# Mutating a minibinder against an ArsR-type protein

A cysteine sits among phenylalanines and leucines on a helical surface of the target, an HTH arsR-type domain-containing protein. An 84-residue minibinder is modelled against this surface.

Target sequence: MTKCDDFFRALSDETRQSILKMLERGQMCVCEIVRAFDVSQPTISHHLDILKRAGLIESERKGQNIYYSLNKNWFKECCCDFLSMFECCLDMVKTDKVAEKAKKIKQTARRTKKG

Starting binder: PSLKEMIKLVKNEEFRKLALEFIRLFISFSSIFSKKQLKQLNKFIEVNIKVIEEVLKNEENKELKEFLKILKKYQKEVKKILKQ

Predicted structure:
Amino acid sequence: MTKCDDFFRALSDETRQSILKMLERGQMCVCEIVRAFDVSQPTISHHLDILKRAGLIESERKGQNIYYSLNKNWFKECCCDFLSMFECCLDMVKTDKVAEKAKKIKQTARRTKKG
Amino acid sequence: PSLKEMIKLVKNEEFRKLALEFIRLFISFSSIFSKKQLKQLNKFIEVNIKVIEEVLKNEENKELKEFLKILKKYQKEVKKILKQ
């Protein structure tokens, strides 16, 4: 199992998706994030911890404040890893071979029944 | 996954939900992806569309018809982004 599995689980919550969307535009401190939501700061901090453990966000101290930012490279890596799992199927799109391969599967099954 | 496995996947409700959520998220964050990566997403959508169309030639399936409709909508959105 890779951290990419944790990535999709961390994204399964609407609040966490909204936090990530806010961070797409730039880094934010926790107080700025809390003001965007009608929930307590401990609740937002809990979501930030889940996102950080999944590698989706990073923190950086700037002066007296801690700022969070989207880990864009990890986000892209996990999305592309998901797509790569279907790499052999992607080749089928280029040649209209989906119908031909389906026909071959049906023909093979019929031949084995004759035996 | 093979063609046989892809047919099983598109028929699986959990896969259809995951695929739609993944595509929606990818589109939502499209600004961070390269054109090459967006083309990979378009190919993923196209594979699912073609597999579903092949299944629907041989059986009626309301869930797959609805899934196909949504996939075609998302593919149009991805193609618009790629033209920019």
């Amino acid at each position: 199992m890779t951290k990419c599995d944790d990535f999709f689980r961390a994204l399964s919550d609407e609040t966490r998706q909204s936090i990530l969307k806010m961070l797409e535009r730039g880094q934010m401190c926790v107080c700025e994030i809390v003001r965007a939501f009608d929930v307590s700061q401990p609740t937002i901090s809990h979501h930030l911890d889940i996102l950080k453990r999944a590698g989706l966000i990073e923190s950086e101290r700037k002066g007296q404040n801690i700022y969070y930012s989207l880990n864009k490279n990890w986000f892209k890596e996990c999305c592309c890893d998901f797509l790569s799992m279907f790499e052999c199927c992607l080749d089928m799109v280029k040649t209209d071979k989906v119908a031909e391969k389906a026909k071959k599967i049906k023909q093979t099954a019929r031949r084995t029944k004759k035996g | 996954p093979s063609l046989k496995e892809m047919i099983k996947l598109v028929k699986n409700e959990e896969f259809r939900k995951l695929a739609l959520e993944f595509i929606r998220l990818f589109i939502s964050f499209s600004s961070i992806f390269s054109k090459k990566q967006l083309k990979q997403l378009n190919k993923f959508i196209e594979v699912n569309i073609k597999v579903i169309e092949e299944v629907l030639k041989n059986e009626e399936n309301k869930e797959l018809k609805e899934f196909l409709k949504i996939l075609k909508k998302y593919q149009k959105e991805v193609k618009k982004i790629l033209k920019q």

Every structure and effect on binding here is computed, so each is a plausible guess rather than a measurement. Mutations are always in the binder, and each candidate is built from and compared with the best design so far.

## P1M+S28R

Binder Pro1 touches target Phe86 and Cys89, and binder Ser28 makes a backbone hydrogen bond with target Lys21. Does P1M+S28R bind more tightly?

No, predicted binding is essentially unchanged, and the starting design stays. Met1 keeps only target Phe86. Arg28 adds a salt bridge to target Glu14 and hydrogen bonds to Gln17 and Ser18, with no evident net benefit.

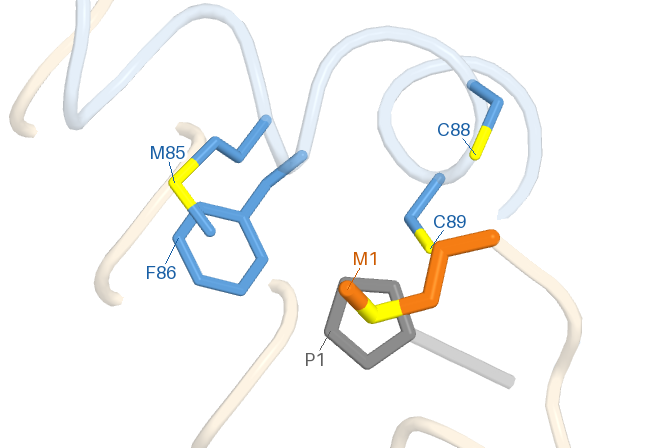
P1M is shown with the old side chain gray, the new one orange, and target Phe86, Cys89 and their neighbours blue. Only one of the repeated predictions is pictured each time, with dashes for its possible hydrogen bonds; the text follows the consensus of the predictions, so the two can differ.

## S28T+F29N+L41M

Beside binder Ser28, Phe29 rests on target Leu20, Lys21, Glu24 and Phe75, while binder Leu41 grazes target Leu83. Is this candidate likely to gain or lose affinity?

It is predicted to lose a great deal, and cannot be placed reliably on the target. Polar asparagine may be a poor substitute for a packed ring, though the three mutations cannot be separated.

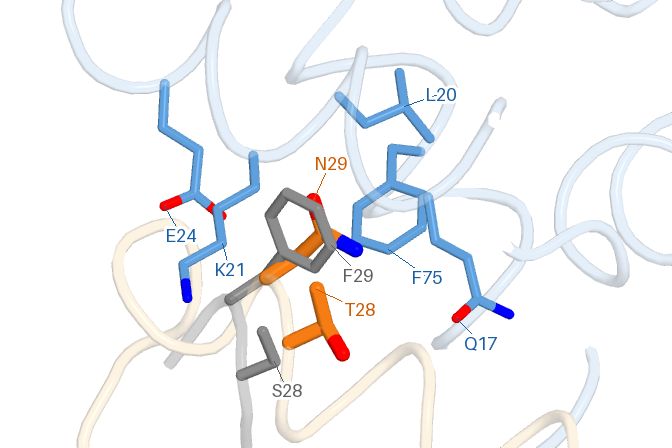
F29N and S28T appear with target Leu20, Lys21, Glu24 and Phe75.

## E21L+S28R

In the binder's second helix, Glu21 hydrogen-bonds to target Gln17, and Ser28 has its backbone bond with target Lys21. Does E21L+S28R make the binder stick better?

Yes, modelled binding improves, and both mutations carry forward. Leu21 lies against target Phe8, and Arg28 again engages target Glu14, Gln17 and Ser18. Since S28R brought no gain alongside P1M, the new hydrophobic contact may make the difference, alone or with the arginine.

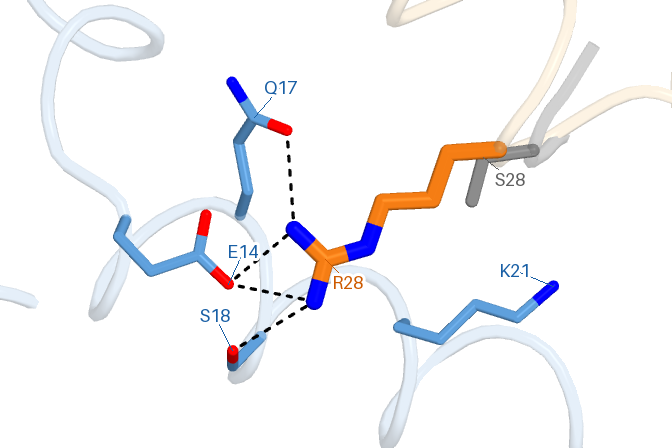
S28R is shown with target Glu14, Gln17, Ser18 and Lys21.

## P1M+L18Q

Binder Pro1 now touches target Cys88 and Cys89, and binder Leu18 meets target Phe8 and Phe82. Does P1M+L18Q leave binding unchanged?

Yes, it is predicted to stay about level, and neither mutation is kept. Met1 reaches target Phe86 and Cys89, while Gln18 only brushes target Phe8. Both positions may be tolerant, or small effects may cancel.

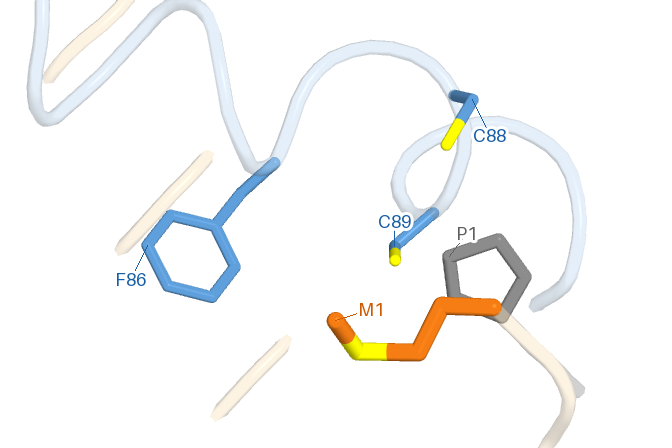
P1M appears beside target Phe86, Cys88 and Cys89.

## F22I+F29Y

Binder Phe22 sits among target Phe7, Phe8, Cys79 and Phe82, and binder Phe29 against target Leu20, Lys21 and Phe75. Is this candidate a poorer binder?

Yes, it is predicted to be far poorer. Ile22 retains target Phe8 and Phe82. Tyr29 keeps target Phe75 but trades Leu20 and Lys21 for Glu24, so its hydroxyl may displace the ring, although neither mutation is tested alone.

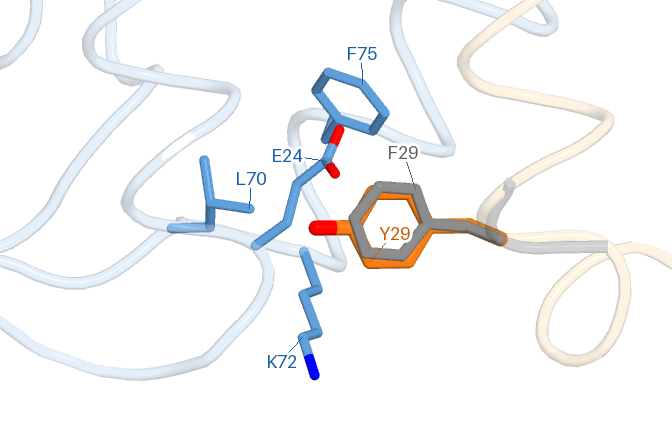
F29Y is shown near target Glu24 and Phe75, with the old binder laid onto the new pose.

## F22G+F29H

The same binder rings are involved, Phe22 by target Phe8 and Phe82, and Phe29 by target Leu20 and Phe75. Does F22G+F29H bind more tightly?

No, computed binding is much weaker, with no dependable arrangement of the complex. Glycine removes a side chain and tends to destabilize helices, while histidine is more polar than phenylalanine. Either could be responsible.

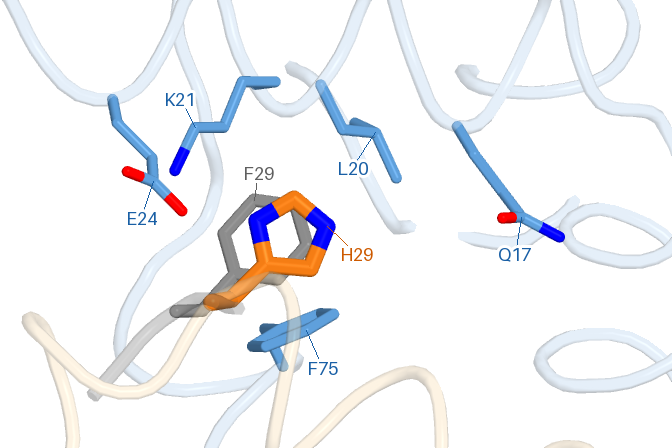
F29H appears with target Leu20, Lys21 and Phe75.

## L18M+I32N

Binder Leu18 touches target Phe8 and Phe82, and Ile32, at the end of the same helix, touches target Glu24, Phe75 and Lys76. Is affinity likely to rise or fall?

It is expected to fall sharply, and the binder's placement becomes uncertain. Methionine is a conservative replacement, so the loss of isoleucine's hydrophobic bulk seems the likelier cause.

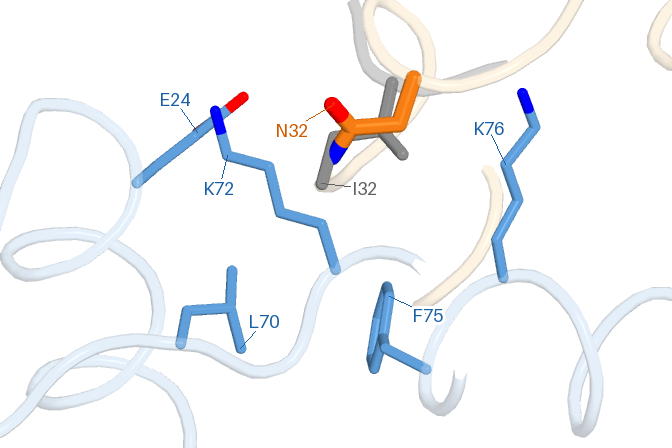
I32N is overlaid on the earlier pose, near target Glu24, Phe75 and Lys76.

## L9M+F29K+F33H

Binder Leu9 meets target Phe86, and binder Phe29 meets target Leu20, Lys21 and Phe75. In a binder loop, Phe33 covers target Phe75, Lys76, Cys79 and Cys80. Do these mutations help the binder stick?

No, predicted binding is far worse, and no trustworthy complex emerges. Replacing both rings around target Phe75 with charged or polar groups probably breaks up a hydrophobic cluster.

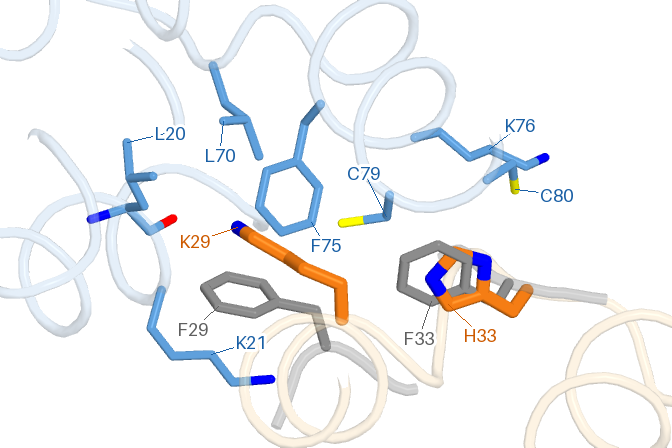
F29K and F33H are overlaid on the earlier pose, with target Leu20, Phe75 and Cys79.

## A19L+L21F+F29D

Binder Ala19 skims target Phe82, binder Leu21 touches target Phe8, and binder Phe29 lies by target Leu20, Lys21 and Phe75. Is binding unchanged in this candidate?

No, modelled binding drops steeply, leaving no reliable contacts to inspect. Burying aspartate's charge is probably costly, and the two enlarged side chains could also crowd the interface.

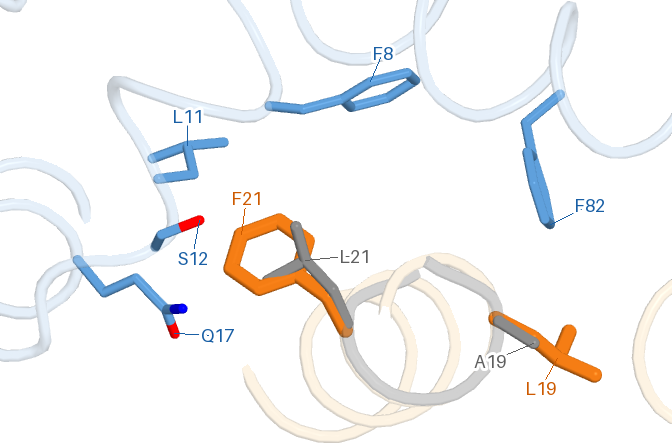
L21F and A19L are overlaid on the earlier pose, near target Phe8, Leu11 and Phe82.

## R28H+K50D

Binder Arg28 pairs with target Glu14 and hydrogen-bonds to Gln17 and Ser18, whereas binder Lys50 has no lasting target contact. Is R28H+K50D a poorer binder?

Yes, much poorer in the prediction, which settles on no clear placement. Histidine is shorter and mostly uncharged, so it probably cannot maintain arginine's network. The charge reversal at position 50 may also contribute.

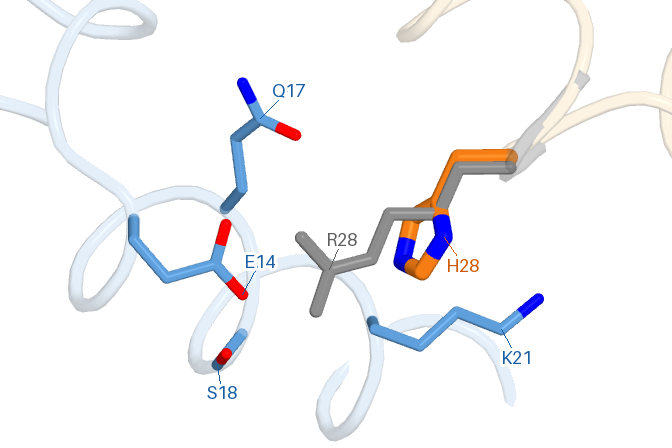
R28H is overlaid on the earlier pose, with target Glu14, Gln17 and Ser18.

## P1M+F22V

Binder Pro1 lies by target Cys88 and Cys89, and binder Phe22 among target Phe7, Phe8, Cys79 and Phe82. Does P1M+F22V bind more tightly?

Yes, it is predicted to bind much more tightly and becomes the best design so far. Met1 touches target Cys89, and Val22 keeps target Phe8 and Phe82. Binder Phe15 and Ala19 now settle on target Phe82, and binder Val47 on target Phe86.

P1M appeared in two neutral candidates, which points toward valine without isolating it. A smaller hydrophobic side chain may let its neighbours approach the target. Isoleucine and glycine are smaller too, but both came with the loss of binder Phe29.

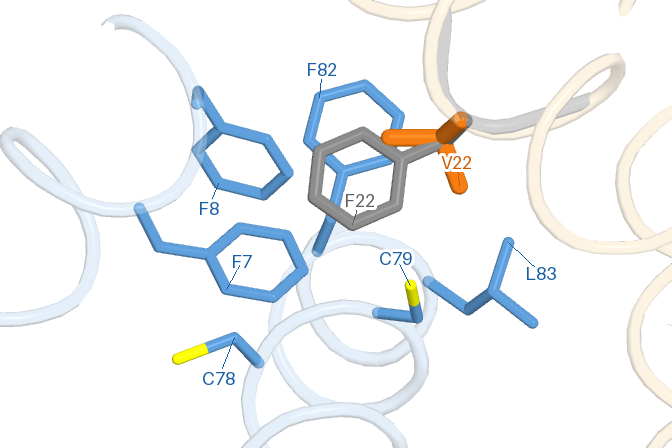
F22V is shown among target Phe7, Phe8, Cys79 and Phe82.

## L18Q+Q40L+Y74D

Binder Leu18 touches target Phe8 and Phe82. Gln40, in the binder's third helix, grazes target Leu83, and Tyr74, in its fourth, makes no stable contact. Is this candidate likely to gain or lose affinity?

It is predicted to gain, and all three mutations carry forward. Gln18 keeps both aromatic partners, Asp74 stays out of contact, and Leu40 rests on target Leu83 and Glu87. Binder Val22 also reaches target Cys79. Added packing at position 40 is a plausible but unproven reason.

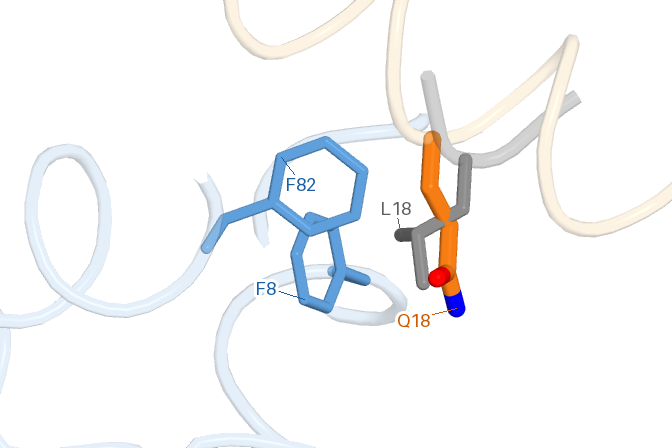
L18Q appears with target Phe8 and Phe82.

## L40M+K43R

Binder Leu40 rests on target Leu83 and Glu87, and binder Lys43 on target Leu90. Does L40M+K43R make the binder stick better?

No, computed binding stays roughly where it was, and the candidate is not kept. Met40 touches target Leu83 and Ser84, while Arg43 has no consistent partner. Methionine seems an adequate stand-in, and the lysine contact dispensable.

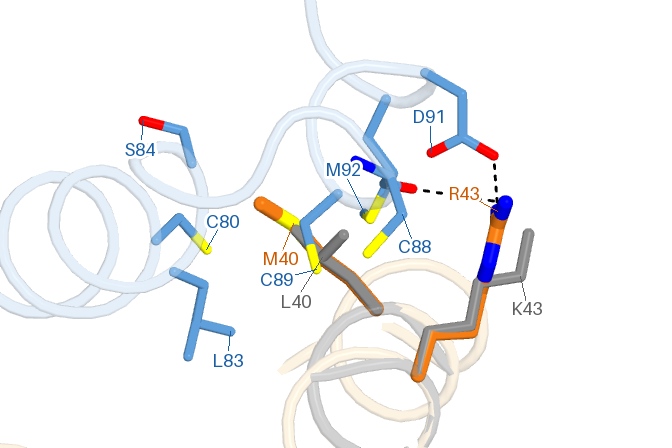
L40M and K43R are shown near target Leu83 and Ser84, with the old binder laid onto the new pose.

## L25T+F44V

Binder Leu25 nestles among target Phe7, Leu11, Gln17, Phe75 and Cys79, and binder Phe44 against target Phe82, Leu83 and Phe86. Does L25T+F44V leave binding unchanged?

No, predicted binding goes down. Thr25 loses target Phe7 and Gln17, Val44 loses target Phe82, and the binder's first helix loses contacts with target Phe86. The shorter side chains probably underfill their spaces.

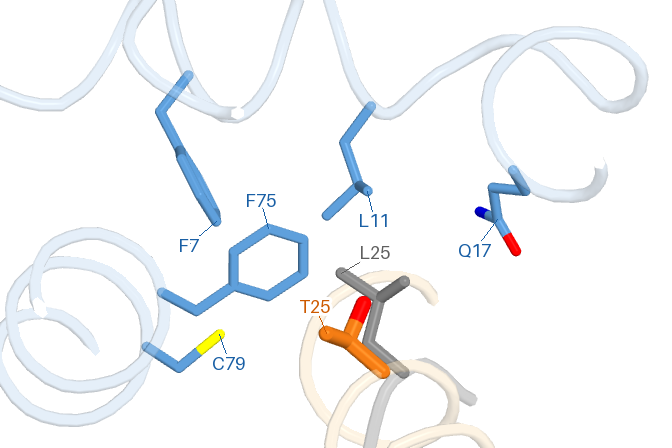
L25T is shown with target Phe7, Leu11, Gln17, Phe75 and Cys79.

## A19L+R28Y+Q37W

Binder Ala19 touches target Phe82, binder Arg28 bonds with target Glu14, Gln17 and Ser18, and binder Gln37 touches target Cys80. Is this candidate a poorer binder?

Yes, it is expected to be far poorer. Leu19 keeps target Phe82 and Trp37 adds target Leu83, but Tyr28 contacts only target Lys21. The lost salt bridge and hydrogen bonds may outweigh any added packing.

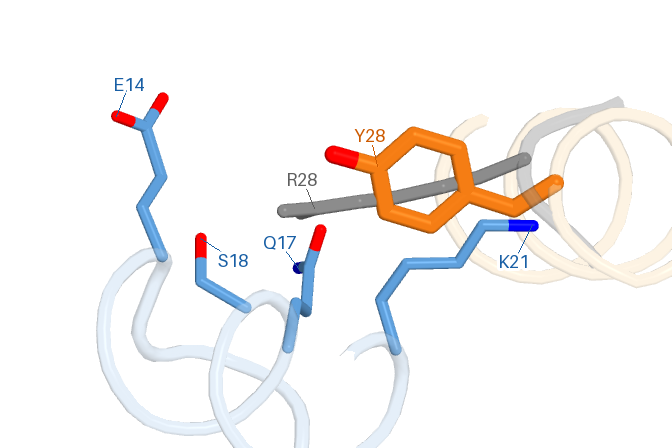
R28Y appears with target Glu14, Gln17, Ser18 and Lys21.

## V22F+F29Y+L41M

Binder Val22 meets target Phe8, Cys79 and Phe82; binder Phe29 meets target Leu20, Lys21 and Phe75; and binder Leu41 meets target Leu83. Does this candidate bind more tightly?

No, predicted binding is far weaker, without a credible docked structure. Restored bulk at position 22 may undo the closer fit, and tyrosine at 29 again accompanies a large loss.

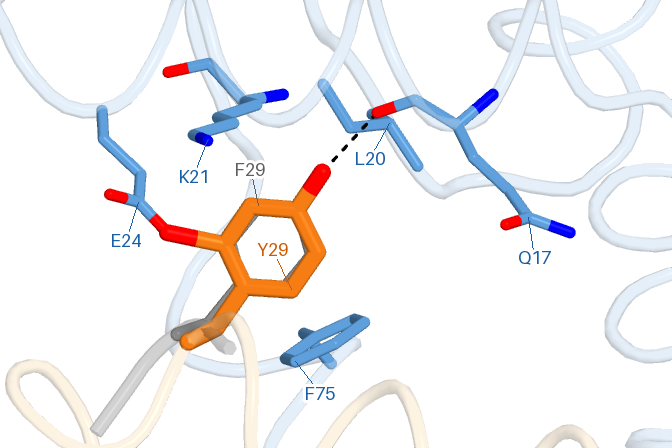
F29Y is shown with target Leu20, Lys21, Glu24 and Phe75.

## Q37V+N58W

In the binder's third helix, Gln37 touches target Cys80, while Asn58 has no regular target partner. Is affinity likely to rise or fall?

It is predicted to fall a long way. Val37 still touches target Cys80, and Trp58 finds no partner. Binder Ile32 loses a backbone hydrogen bond to target Lys76 and some packing changes elsewhere, but the contacts do not explain so large a drop.

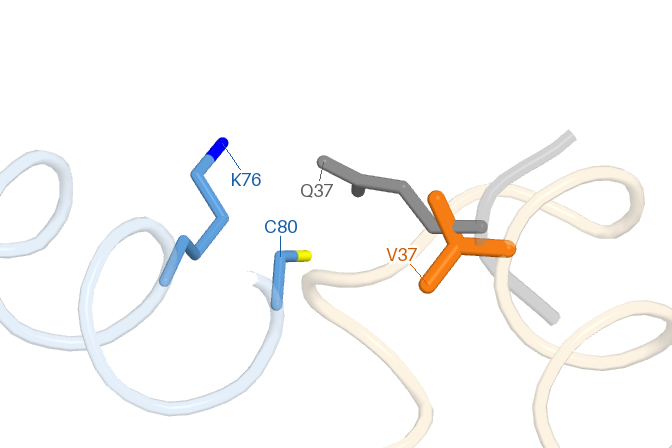
Q37V appears beside target Lys76 and Cys80.

## R28F+Q37L+L40V

Binder Arg28 bonds with target Glu14, Gln17 and Ser18, binder Gln37 touches target Cys80, and binder Leu40 touches target Leu83 and Glu87. Do these mutations improve the binder's grip?

No, modelled binding is much worse, and the binder shifts. Phe28 retains only the backbone bond to target Lys21, Leu37 stays on target Cys80, and Val40 meets target Leu83, Cys89 and Met92. Losing arginine's polar network is again a likely contributor.

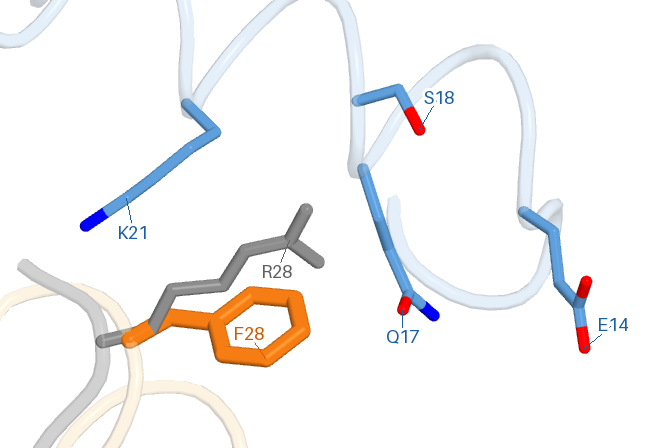
R28F is shown with target Glu14, Gln17, Ser18 and Lys21.

## L3Q+Q18E+E46D

Binder Gln18 lies against target Phe8 and Phe82, while binder Leu3 and Glu46 now have no persistent contacts. Is this candidate a poorer binder?

No, it is predicted to be about equivalent, and is not adopted. Glu18 keeps both aromatic partners, and Gln3 and Asp46 remain out of contact. Position 18 may pack through its carbon stem, whatever its tip.

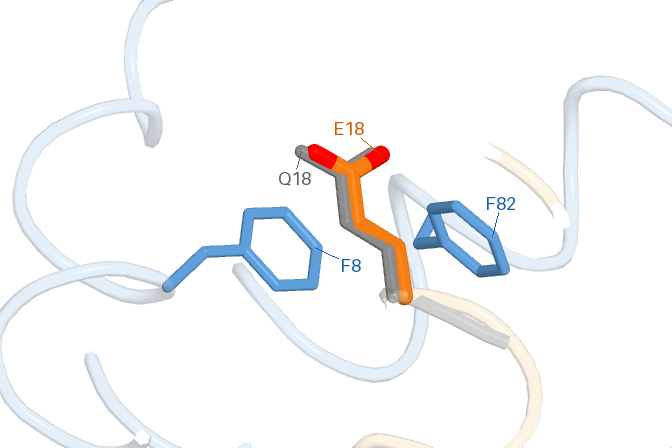
Q18E appears with target Phe8 and Phe82.

## P1M+L18Q+E21L+F22V+S28R+Q40L+Y74D

The best design overall has this sequence: MSLKEMIKLVKNEEFRKQALLVIRLFIRFSSIFSKKQLKLLNKFIEVNIKVIEEVLKNEENKELKEFLKILKKDQKEVKKILKQ

It is predicted to bind far better than the starting design, and its interface is modelled with confidence.

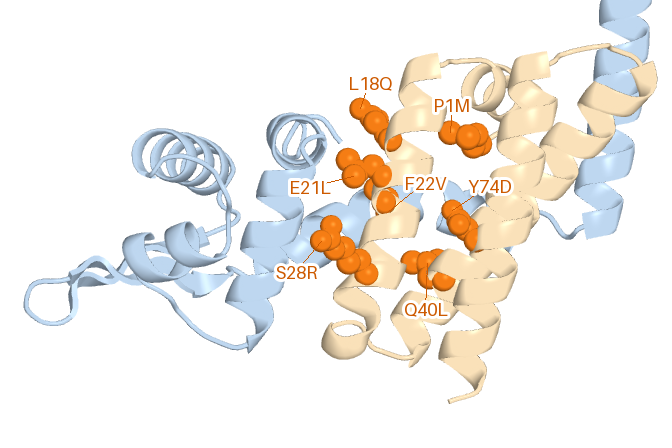
The final complex shows the target in pale blue and the binder in pale orange, with side chains that differ from the start as orange spheres.

## What this target wants from a binder

The predictions favor a hydrophobic face on the binder's second helix, with side chains sized to fit. Binder Leu21, a compact Val22, Leu25 and Phe26 cover the area around target Phe8, Leu11, Cys79 and Phe82. Binder Phe29, Ile32 and Phe33 gather around target Phe75. From the third helix, leucine or methionine at 40 and a large Phe44 cover target Leu83, with the ring also reaching target Phe82 and Phe86. At the polar edge, arginine at binder position 28 suits target Glu14, Gln17 and Ser18.

Because mutations always came in groups, advice on single positions is an inference. Binder positions 1 and 18 appear tolerant. Every candidate that replaced binder Phe29, Arg28 or Gln37 is predicted to bind far worse, although the role of Gln37 is unclear. The predictions also discourage restoring the ring at 22, shrinking 25 and 44 together, and placing polar side chains at 32 or 33.